# Fitting a nanobody to the helices of ribosomal protein bS20

A helical surface rich in lysine and arginine, with a few small hydrophobic patches, asks a binder to balance charge pairing against close steric fit. Here the surface belongs to bacterial small ribosomal subunit protein bS20, and the binder is a 116-residue nanobody.

Target: MANHASAIKRHKQSEKRRERNTSVKSTVRTAVKKVKDAVAAGKADEAKTSLSNAVSELGKAASKGVIHRNNASRKAARLSKLVNEKAK

Starting nanobody: EVQLVESGGGLVQAGGSLRLFCAASGFTLSTYNVAWLRQAPGKRREWVALITTVSVAGYADSVKDRFTISRDNAKNTVSLQMNSLKPEDTAIYFCARFDEYGNELWGQGTQVTVSS

The predicted pose of the binder on its target:
Amino acid sequence: MANHASAIKRHKQSEKRRERNTSVKSTVRTAVKKVKDAVAAGKADEAKTSLSNAVSELGKAASKGVIHRNNASRKAARLSKLVNEKAK
Amino acid sequence: EVQLVESGGGLVQAGGSLRLFCAASGFTLSTYNVAWLRQAPGKRREWVALITTVSVAGYADSVKDRFTISRDNAKNTVSLQMNSLKPEDTAIYFCARFDEYGNELWGQGTQVTVSS
């Protein structure tokens, strides 16, 4: 016998989780883009400031389970390398 | 033998301070991003702070302005200065290094206990 109220609750919780995850992923993408844009524009100070924010957002997303820890680590390392190469 | 070893954990009163150290042996730590993570009983391991290869740092919101991550390449270490400690900071603290391919090396962790 199906529990209709339980099914509705699971759906609402799933929708809430999906909306949060989408928002967190969008925040991460924006932060990563700001780093790449600052590097491309040759703005070293802005690139470092943007890198700090991107690293924090990646760490938060990984702690919330929105992205895998390995993905967050890989992106942070790649962004750091990009900033380091242009600062040279 | 390639390893990370955490130290500096212990029991401290709320409002107090503690400094953790992460020492690398068998490899050069300066070429890696290094993070501190923590795990409280029954909870997921969460990112606390990260320092990049260009010494740019990022922090979780819950520790921002209280914790400071630092790199000492001459000593091949990373440290975490923890001020204004709260009981909620009680956890096992791990340091980890990461490369651009997502490969990880973790220390065994050091216990931090903050009493009220």
């Amino acid at each position: 016998m199906a529990n209709h109220a339980s099914a509705i609750k699971r759906h609402k919780q799933s929708e809430k989780r999906r909306e949060r995850n989408t928002s967190v992923k969008s925040t991460v993408r924006t932060a990563v883009k700001k780093v790449k844009d600052a590097v491309a524009a040759g703005k070293a100070d802005e690139a470092k400031t943007s890198l700090s924010n991107a690293v924090s957002e990646l760490g938060k997303a990984a702690s919330k389970g929105v992205i895998h820890r390995n993905n967050a680590s890989r992106k942070a390392a790649r962004l750091s390398k990009l900033v380091n190469e242009k600062a040279k | 033998e390639v390893q990370l070893v955490e130290s500096g954990g212990g029991l401290v009163q709320a409002g107090g301070s503690l400094r953790l150290f992460c020492a690398a042996s068998g490899f050069t730590l300066s070429t890696y991003n290094v993070a501190w993570l923590r795990q409280a009983p029954g909870k997921r391991r969460e990112w606390v702070a990260l320092i990049t290869t260009v010494s740019v740092a990022g922090y979780a919101d819950s520790v921002k302005d209280r914790f400071t991550i630092s790199r000492d390449n001459a000593k091949n270490t990373v440290s975490l200065q923890m001020n204004s400690l709260k009981p909620e900071d009680t956890a096992i603290y791990f340091c980890a290094r990461f490369d651009e391919y997502g490969n990880e090396l973790w220390g065994q962790g050091t216990q931090v206990t903050v009493s009220s």

All structures here are models, and every effect on binding is predicted from their interfaces, not measured. Numbering runs sequentially along each chain, without an antibody scheme. Residues belong to the nanobody unless marked as the target's. Each mutant is built on and compared with the best design so far, initially the starting sequence.

## 1. E104D

E104 in CDR3 forms a salt bridge with target R69. With aspartate there, computed binding is essentially unchanged, and the swap is not kept. D104 loses the bridge and only grazes target N70, so this charge pair appears dispensable in the starting design.

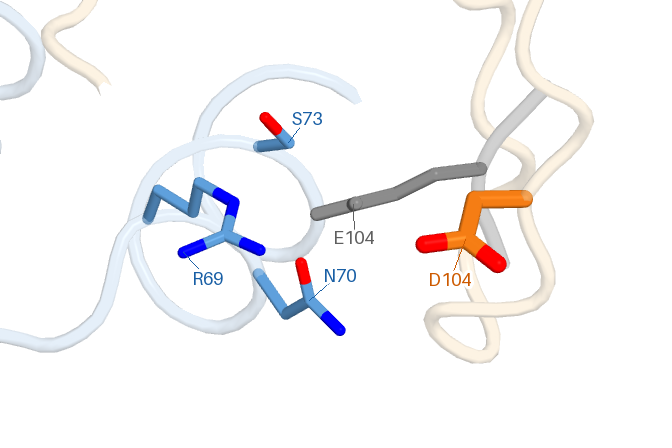
E104D near target R69, N70 and S73, with the old side chain gray, the new one orange and target residues blue. In every panel, a dashed line is a polar contact in that particular model; the description keeps to bonds found in a majority of the models.

## 2. N33F + D99T

N33 in CDR1 hydrogen-bonds to target S80 and the backbone of target A76. D99 in CDR3 brushes target S73, R74 and A77. The pair is predicted to be harmful and is dropped. No reliable binding arrangement emerges. Phenylalanine cannot make asparagine's hydrogen bonds and threonine removes a negative charge, so either could be responsible.

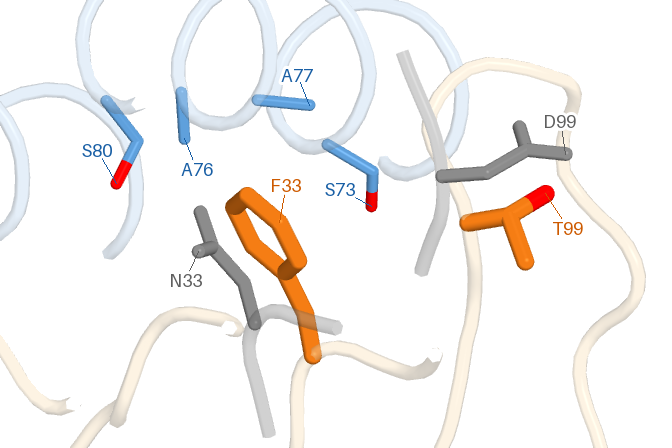
N33F + D99T with target S73, A76, A77 and S80.

## 3. L50I + N103D

L50 in CDR2 rests against target V55, while N103 in CDR3 has no consistent partner. Predicted affinity is higher, and both swaps are carried forward. I50 still meets target V55 and D103 still lacks a steady partner, so the contacts do not explain the gain.

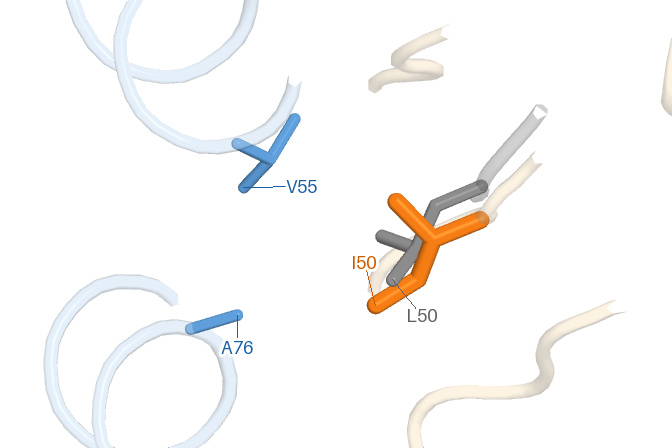
L50I beside target V55 and A76.

## 4. G58D

G58 in CDR2 lies in light contact with target S52, V55 and S56. Computed binding goes down sharply, and glycine stays. The mutant has no dependable placement on the target. There may be too little room for a charged side chain this close to the helix.

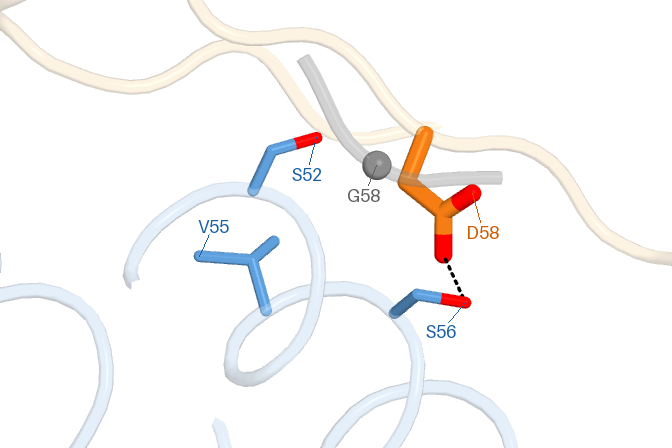
G58D facing target S52, V55 and S56.

## 5. I50R + T52I

In CDR2, I50 sits against target V55 and T52 against target S80. The modelled interaction gets much weaker, and neither swap is kept. The complex becomes uncertain. Arginine plausibly suits neither a hydrophobic contact nor a positively charged target, but isoleucine's extra bulk could also contribute.

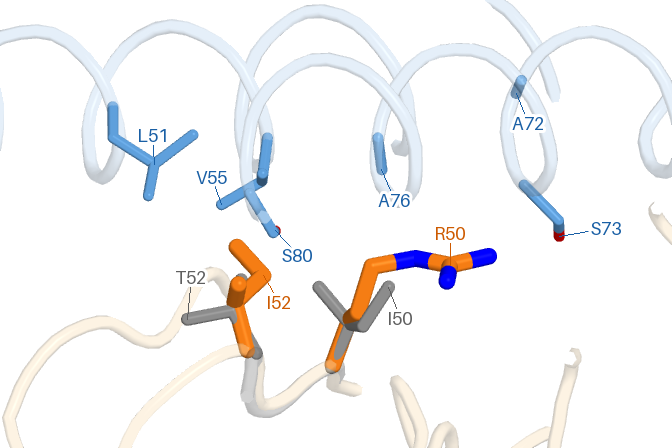
I50R + T52I laid onto the earlier design's pose, with target L51, V55, A72, S73, A76 and S80.

## 6. F98G

The ring of F98 in CDR3 presses on target S73. Without it, computed binding goes up by a large margin, and this mutant becomes the best design so far. G98 only skims target S73. D61 also stops packing against target K60, and E100 against target A77. Since contacts are lost, the gain may come from relieved crowding or a more flexible loop.

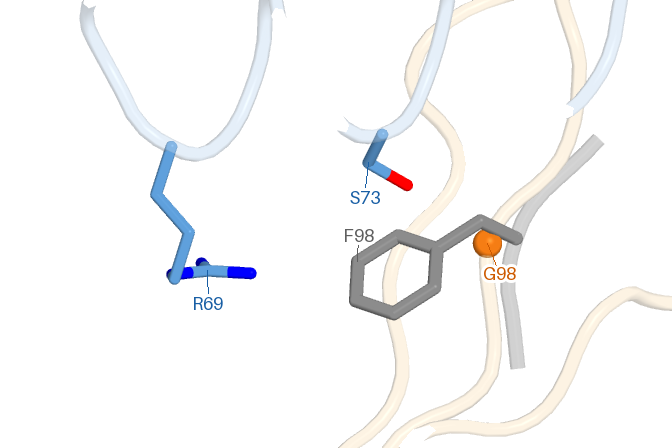
F98G near target R69 and S73.

## 7. V54L + Y101D

V54 in CDR2 leans on target N84, and Y101 in CDR3 just reaches target R74. Predicted affinity is far lower, so both are discarded. The nanobody finds no convincing position. Leucine's shape may fit poorly, or the loop may need its tyrosine; this mutant cannot separate the two.

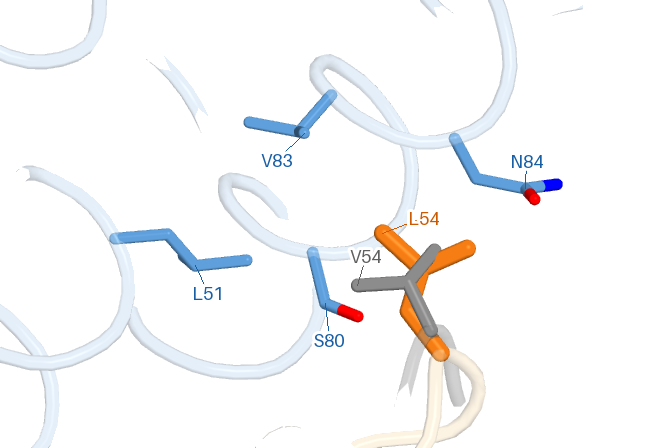
V54L with target L51, S80, V83 and N84.

## 8. V54I + G102E

V54 again starts against target N84, while G102 in CDR3 grazes target R74. The modelled interaction gets stronger, and both swaps are adopted.

I54 now reaches target L51 and V83 as well as N84, apparently filling a hydrophobic patch while retaining valine's branching next to the backbone. E102 hardly contacts target R74, but its neighbours engage: E100 gains packing and a backbone hydrogen bond with target R78, and D103 hydrogen-bonds to target N70. W106 loses contact with target R69. Either swap, or both, could account for the improvement.

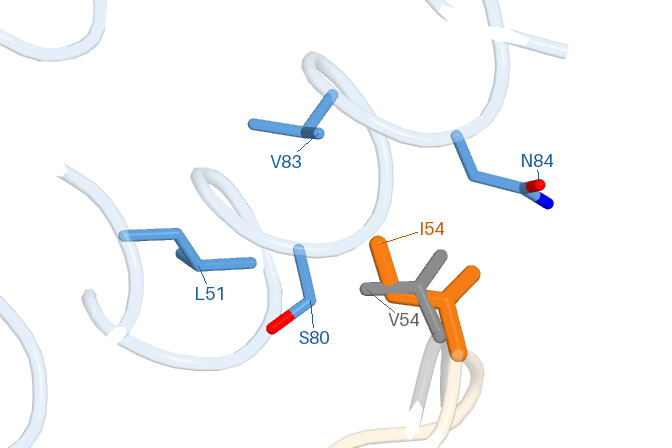
V54I with target L51, S80, V83 and N84.

## 9. E100D + D103N

E100 lies against target A77 and R78, makes a backbone hydrogen bond with the latter and forms a salt bridge with target K81. D103 hydrogen-bonds to target N70 and pairs with target R74. Together the swaps are predicted to be very harmful, and they are dropped.

D100 retains only the salt bridge, and N103 has no steady contact. E104 loses its backbone hydrogen bond with target N70, and R45 comes near the like-charged target R69. Shortening one acid while neutralizing another seems to loosen CDR3.

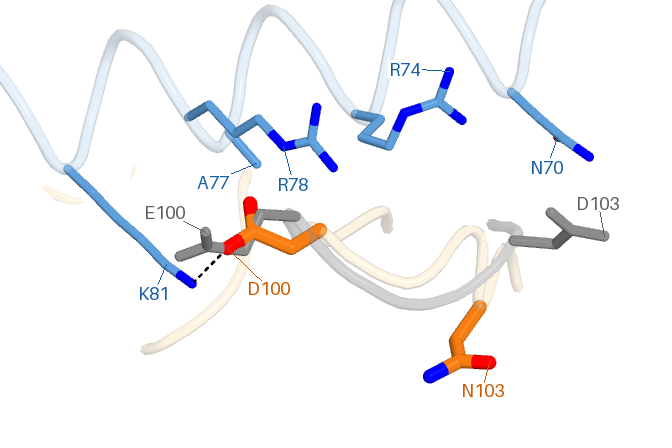
E100D + D103N with target N70, R74, A77, R78 and K81.

## 10. T52I + G98R

T52 contacts target S80, and G98 lies lightly against target S73 and A77. Computed binding goes down steeply, and the pair is rejected. No trustworthy complex forms. Arginine probably restores crowding at 98 and adds unwelcome positive charge, although T52I, also present in mutant 5, remains a suspect.

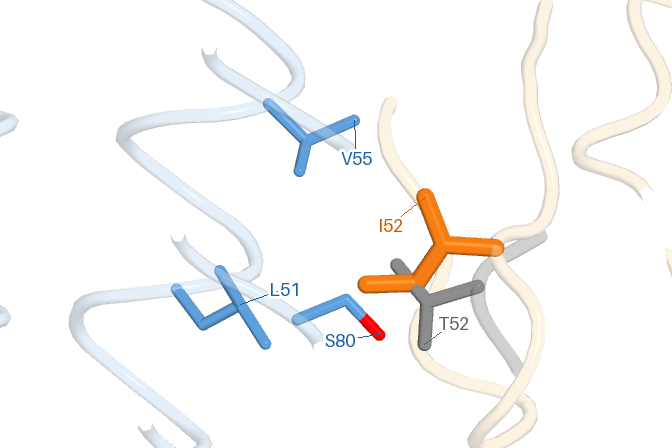
T52I near target L51, V55 and S80.

## 11. I54L + D103N

I54 nestles among target L51, V83 and N84, while D103 holds target N70 and R74. Predicted affinity is much lower, and neither swap is retained. The binding arrangement is again unresolved. Both mutants carrying L54 behave this way, hinting that the position of the branch matters, though each has a second swap.

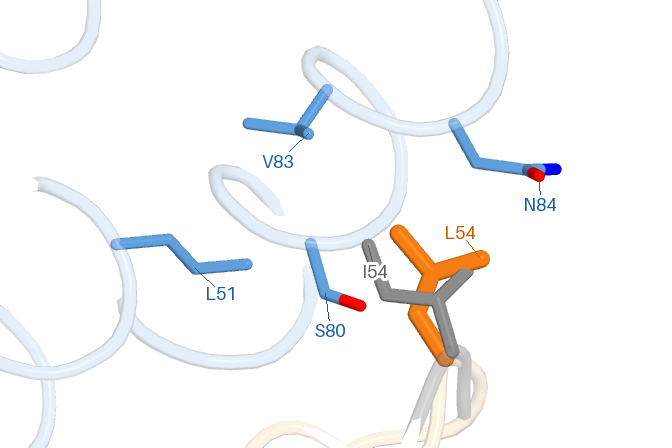
I54L with target L51, S80, V83 and N84.

## 12. D103N

This time only D103 changes, the residue with a hydrogen bond to target N70 and a salt bridge to target R74. The swap is predicted to be harmless but no improvement, so aspartate stays. N103 hydrogen-bonds to both partners, apparently making up for the missing charge. This points to E100D and I54L as the likelier causes of the losses in mutants 9 and 11, although the swaps may interact.

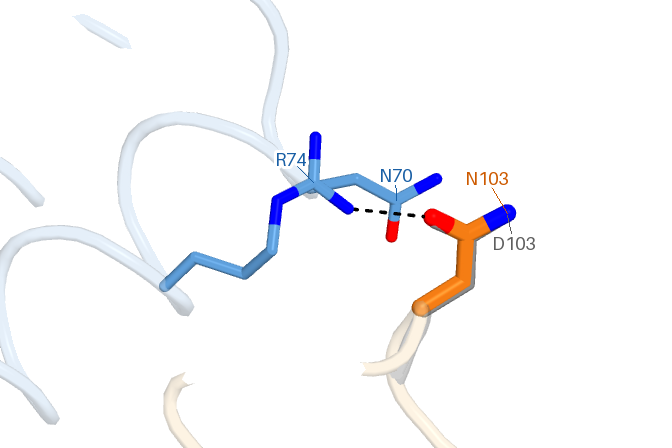
D103N with target N70 and R74.

## 13. D103L

Leucine replaces the same aspartate that engages target N70 and R74. The modelled interaction gets far weaker, and the swap is discarded. L103 finds no stable partner, and E104 loses its backbone bond with target N70. At target R69, L37 drops away while W106 makes contact. Alongside mutant 12, this suggests that position 103 needs hydrogen bonding more than charge.

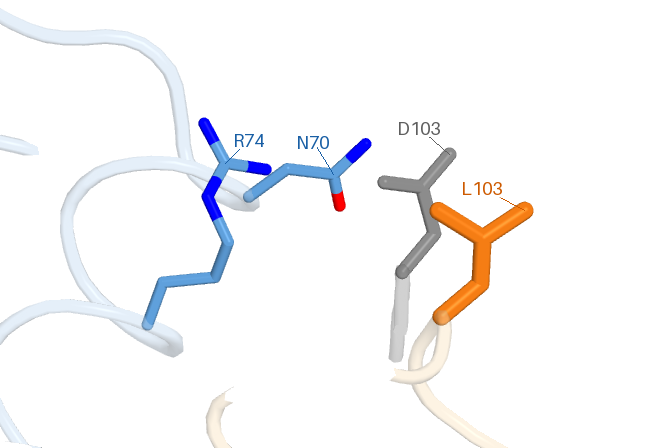
D103L with target N70 and R74.

## 14. I50T + T52V

I50 touches target V55, and T52 touches target S80. Computed binding stays about level, and the best design so far is unchanged. T50 and V52 keep the same partners. N33 trades its hydrogen bonds for packing against target A77, while T53 gains a hydrogen bond to target S80. Compact side chains branched next to the backbone seem acceptable here, at least in this combination.

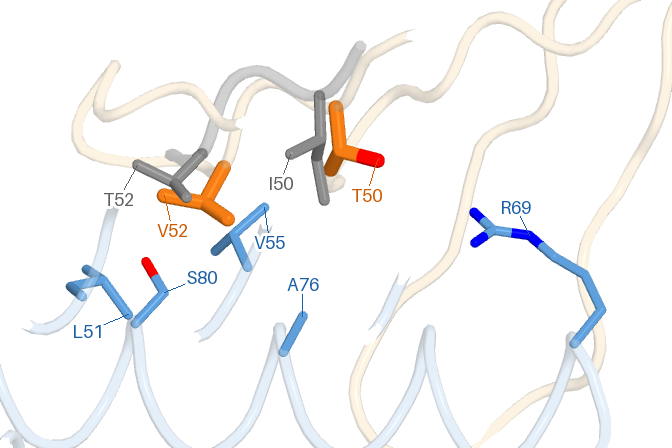
I50T + T52V with target L51, V55, R69, A76 and S80.

## 15. I50L + D99L

I50 rests on target V55, while D99 skims target S73, R74 and A77. Predicted affinity is far lower, and both swaps are dropped. L50 still meets target V55, and L99 grazes only target S73 and A77. N33 loses its bond to the backbone of target A76, L37 leaves target R69, and T52 leaves target S80. Removing an acid near target R74 may unsettle the interface, but undoing L50I could matter too.

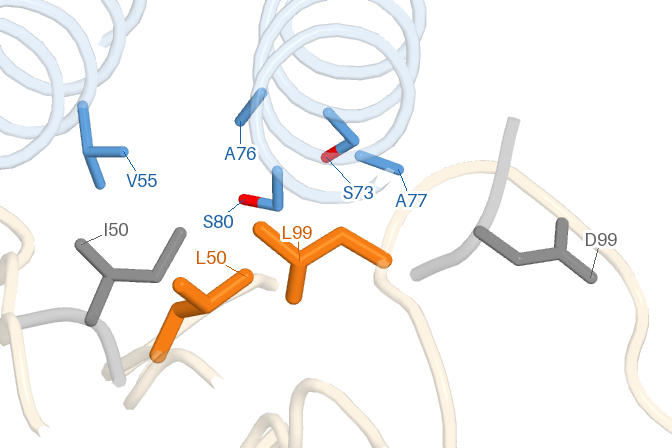
I50L + D99L with target V55, S73, A76, A77 and S80.

## 16. A57L

A57 in CDR2 makes a backbone hydrogen bond with target S52. The modelled interaction is about as strong with leucine, and alanine stays. L57 preserves the bond, probably because it does not depend on the side chain. W106 gains contact with target R69, while N33, T52 and Y59 each lose an interaction, with no evident net cost.

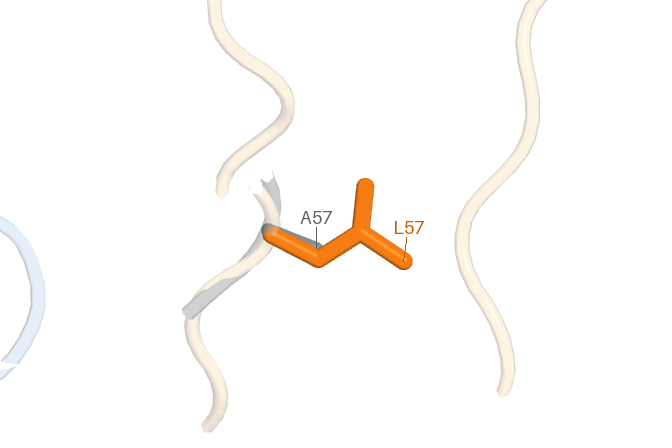
A57L, with no target residue close enough to be drawn.

## What bS20 wants from a binder

The best design overall is mutant 8, carrying L50I + V54I + F98G + G102E + N103D. Its modelled interface is confident, and its predicted affinity is far higher than that of the starting nanobody.

Final nanobody: EVQLVESGGGLVQAGGSLRLFCAASGFTLSTYNVAWLRQAPGKRREWVAIITTISVAGYADSVKDRFTISRDNAKNTVSLQMNSLKPEDTAIYFCARGDEYEDELWGQGTQVTVSS

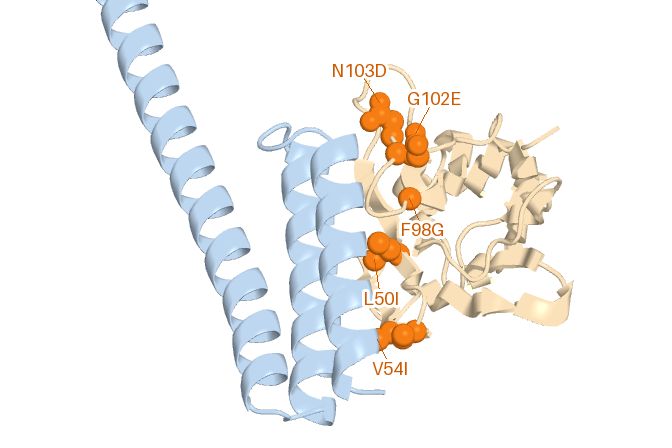
The final complex, with the target pale blue, the nanobody pale orange and side chains that differ from the start as orange spheres.

The predictions favor a snug CDR2, with compact branched residues at 50 and 52 against target V55 and S80, and isoleucine at 54 against target L51, V83 and N84. V56 adds packing, and A57 and Y59 make backbone hydrogen bonds with target S52 and S56. Around them, N33 bonds to target A76 and S80, W47 covers target S56 to S63, and D61 pairs with target K60.

In CDR3, they favor glycine at 98, glutamate's reach at 100 for target R78 and K81, and aspartate or asparagine at 103 for target N70 and R74. E104 pairs with target R69, though that bridge seems optional in the starting design.

The clearest things to avoid are aspartate at 58, phenylalanine at 98 and leucine at 103. On the weaker evidence of paired swaps, the predictions also disfavor leucine at 54, isoleucine at 52, arginine at 50 or 98, shortening E100 and removing the acid at 99.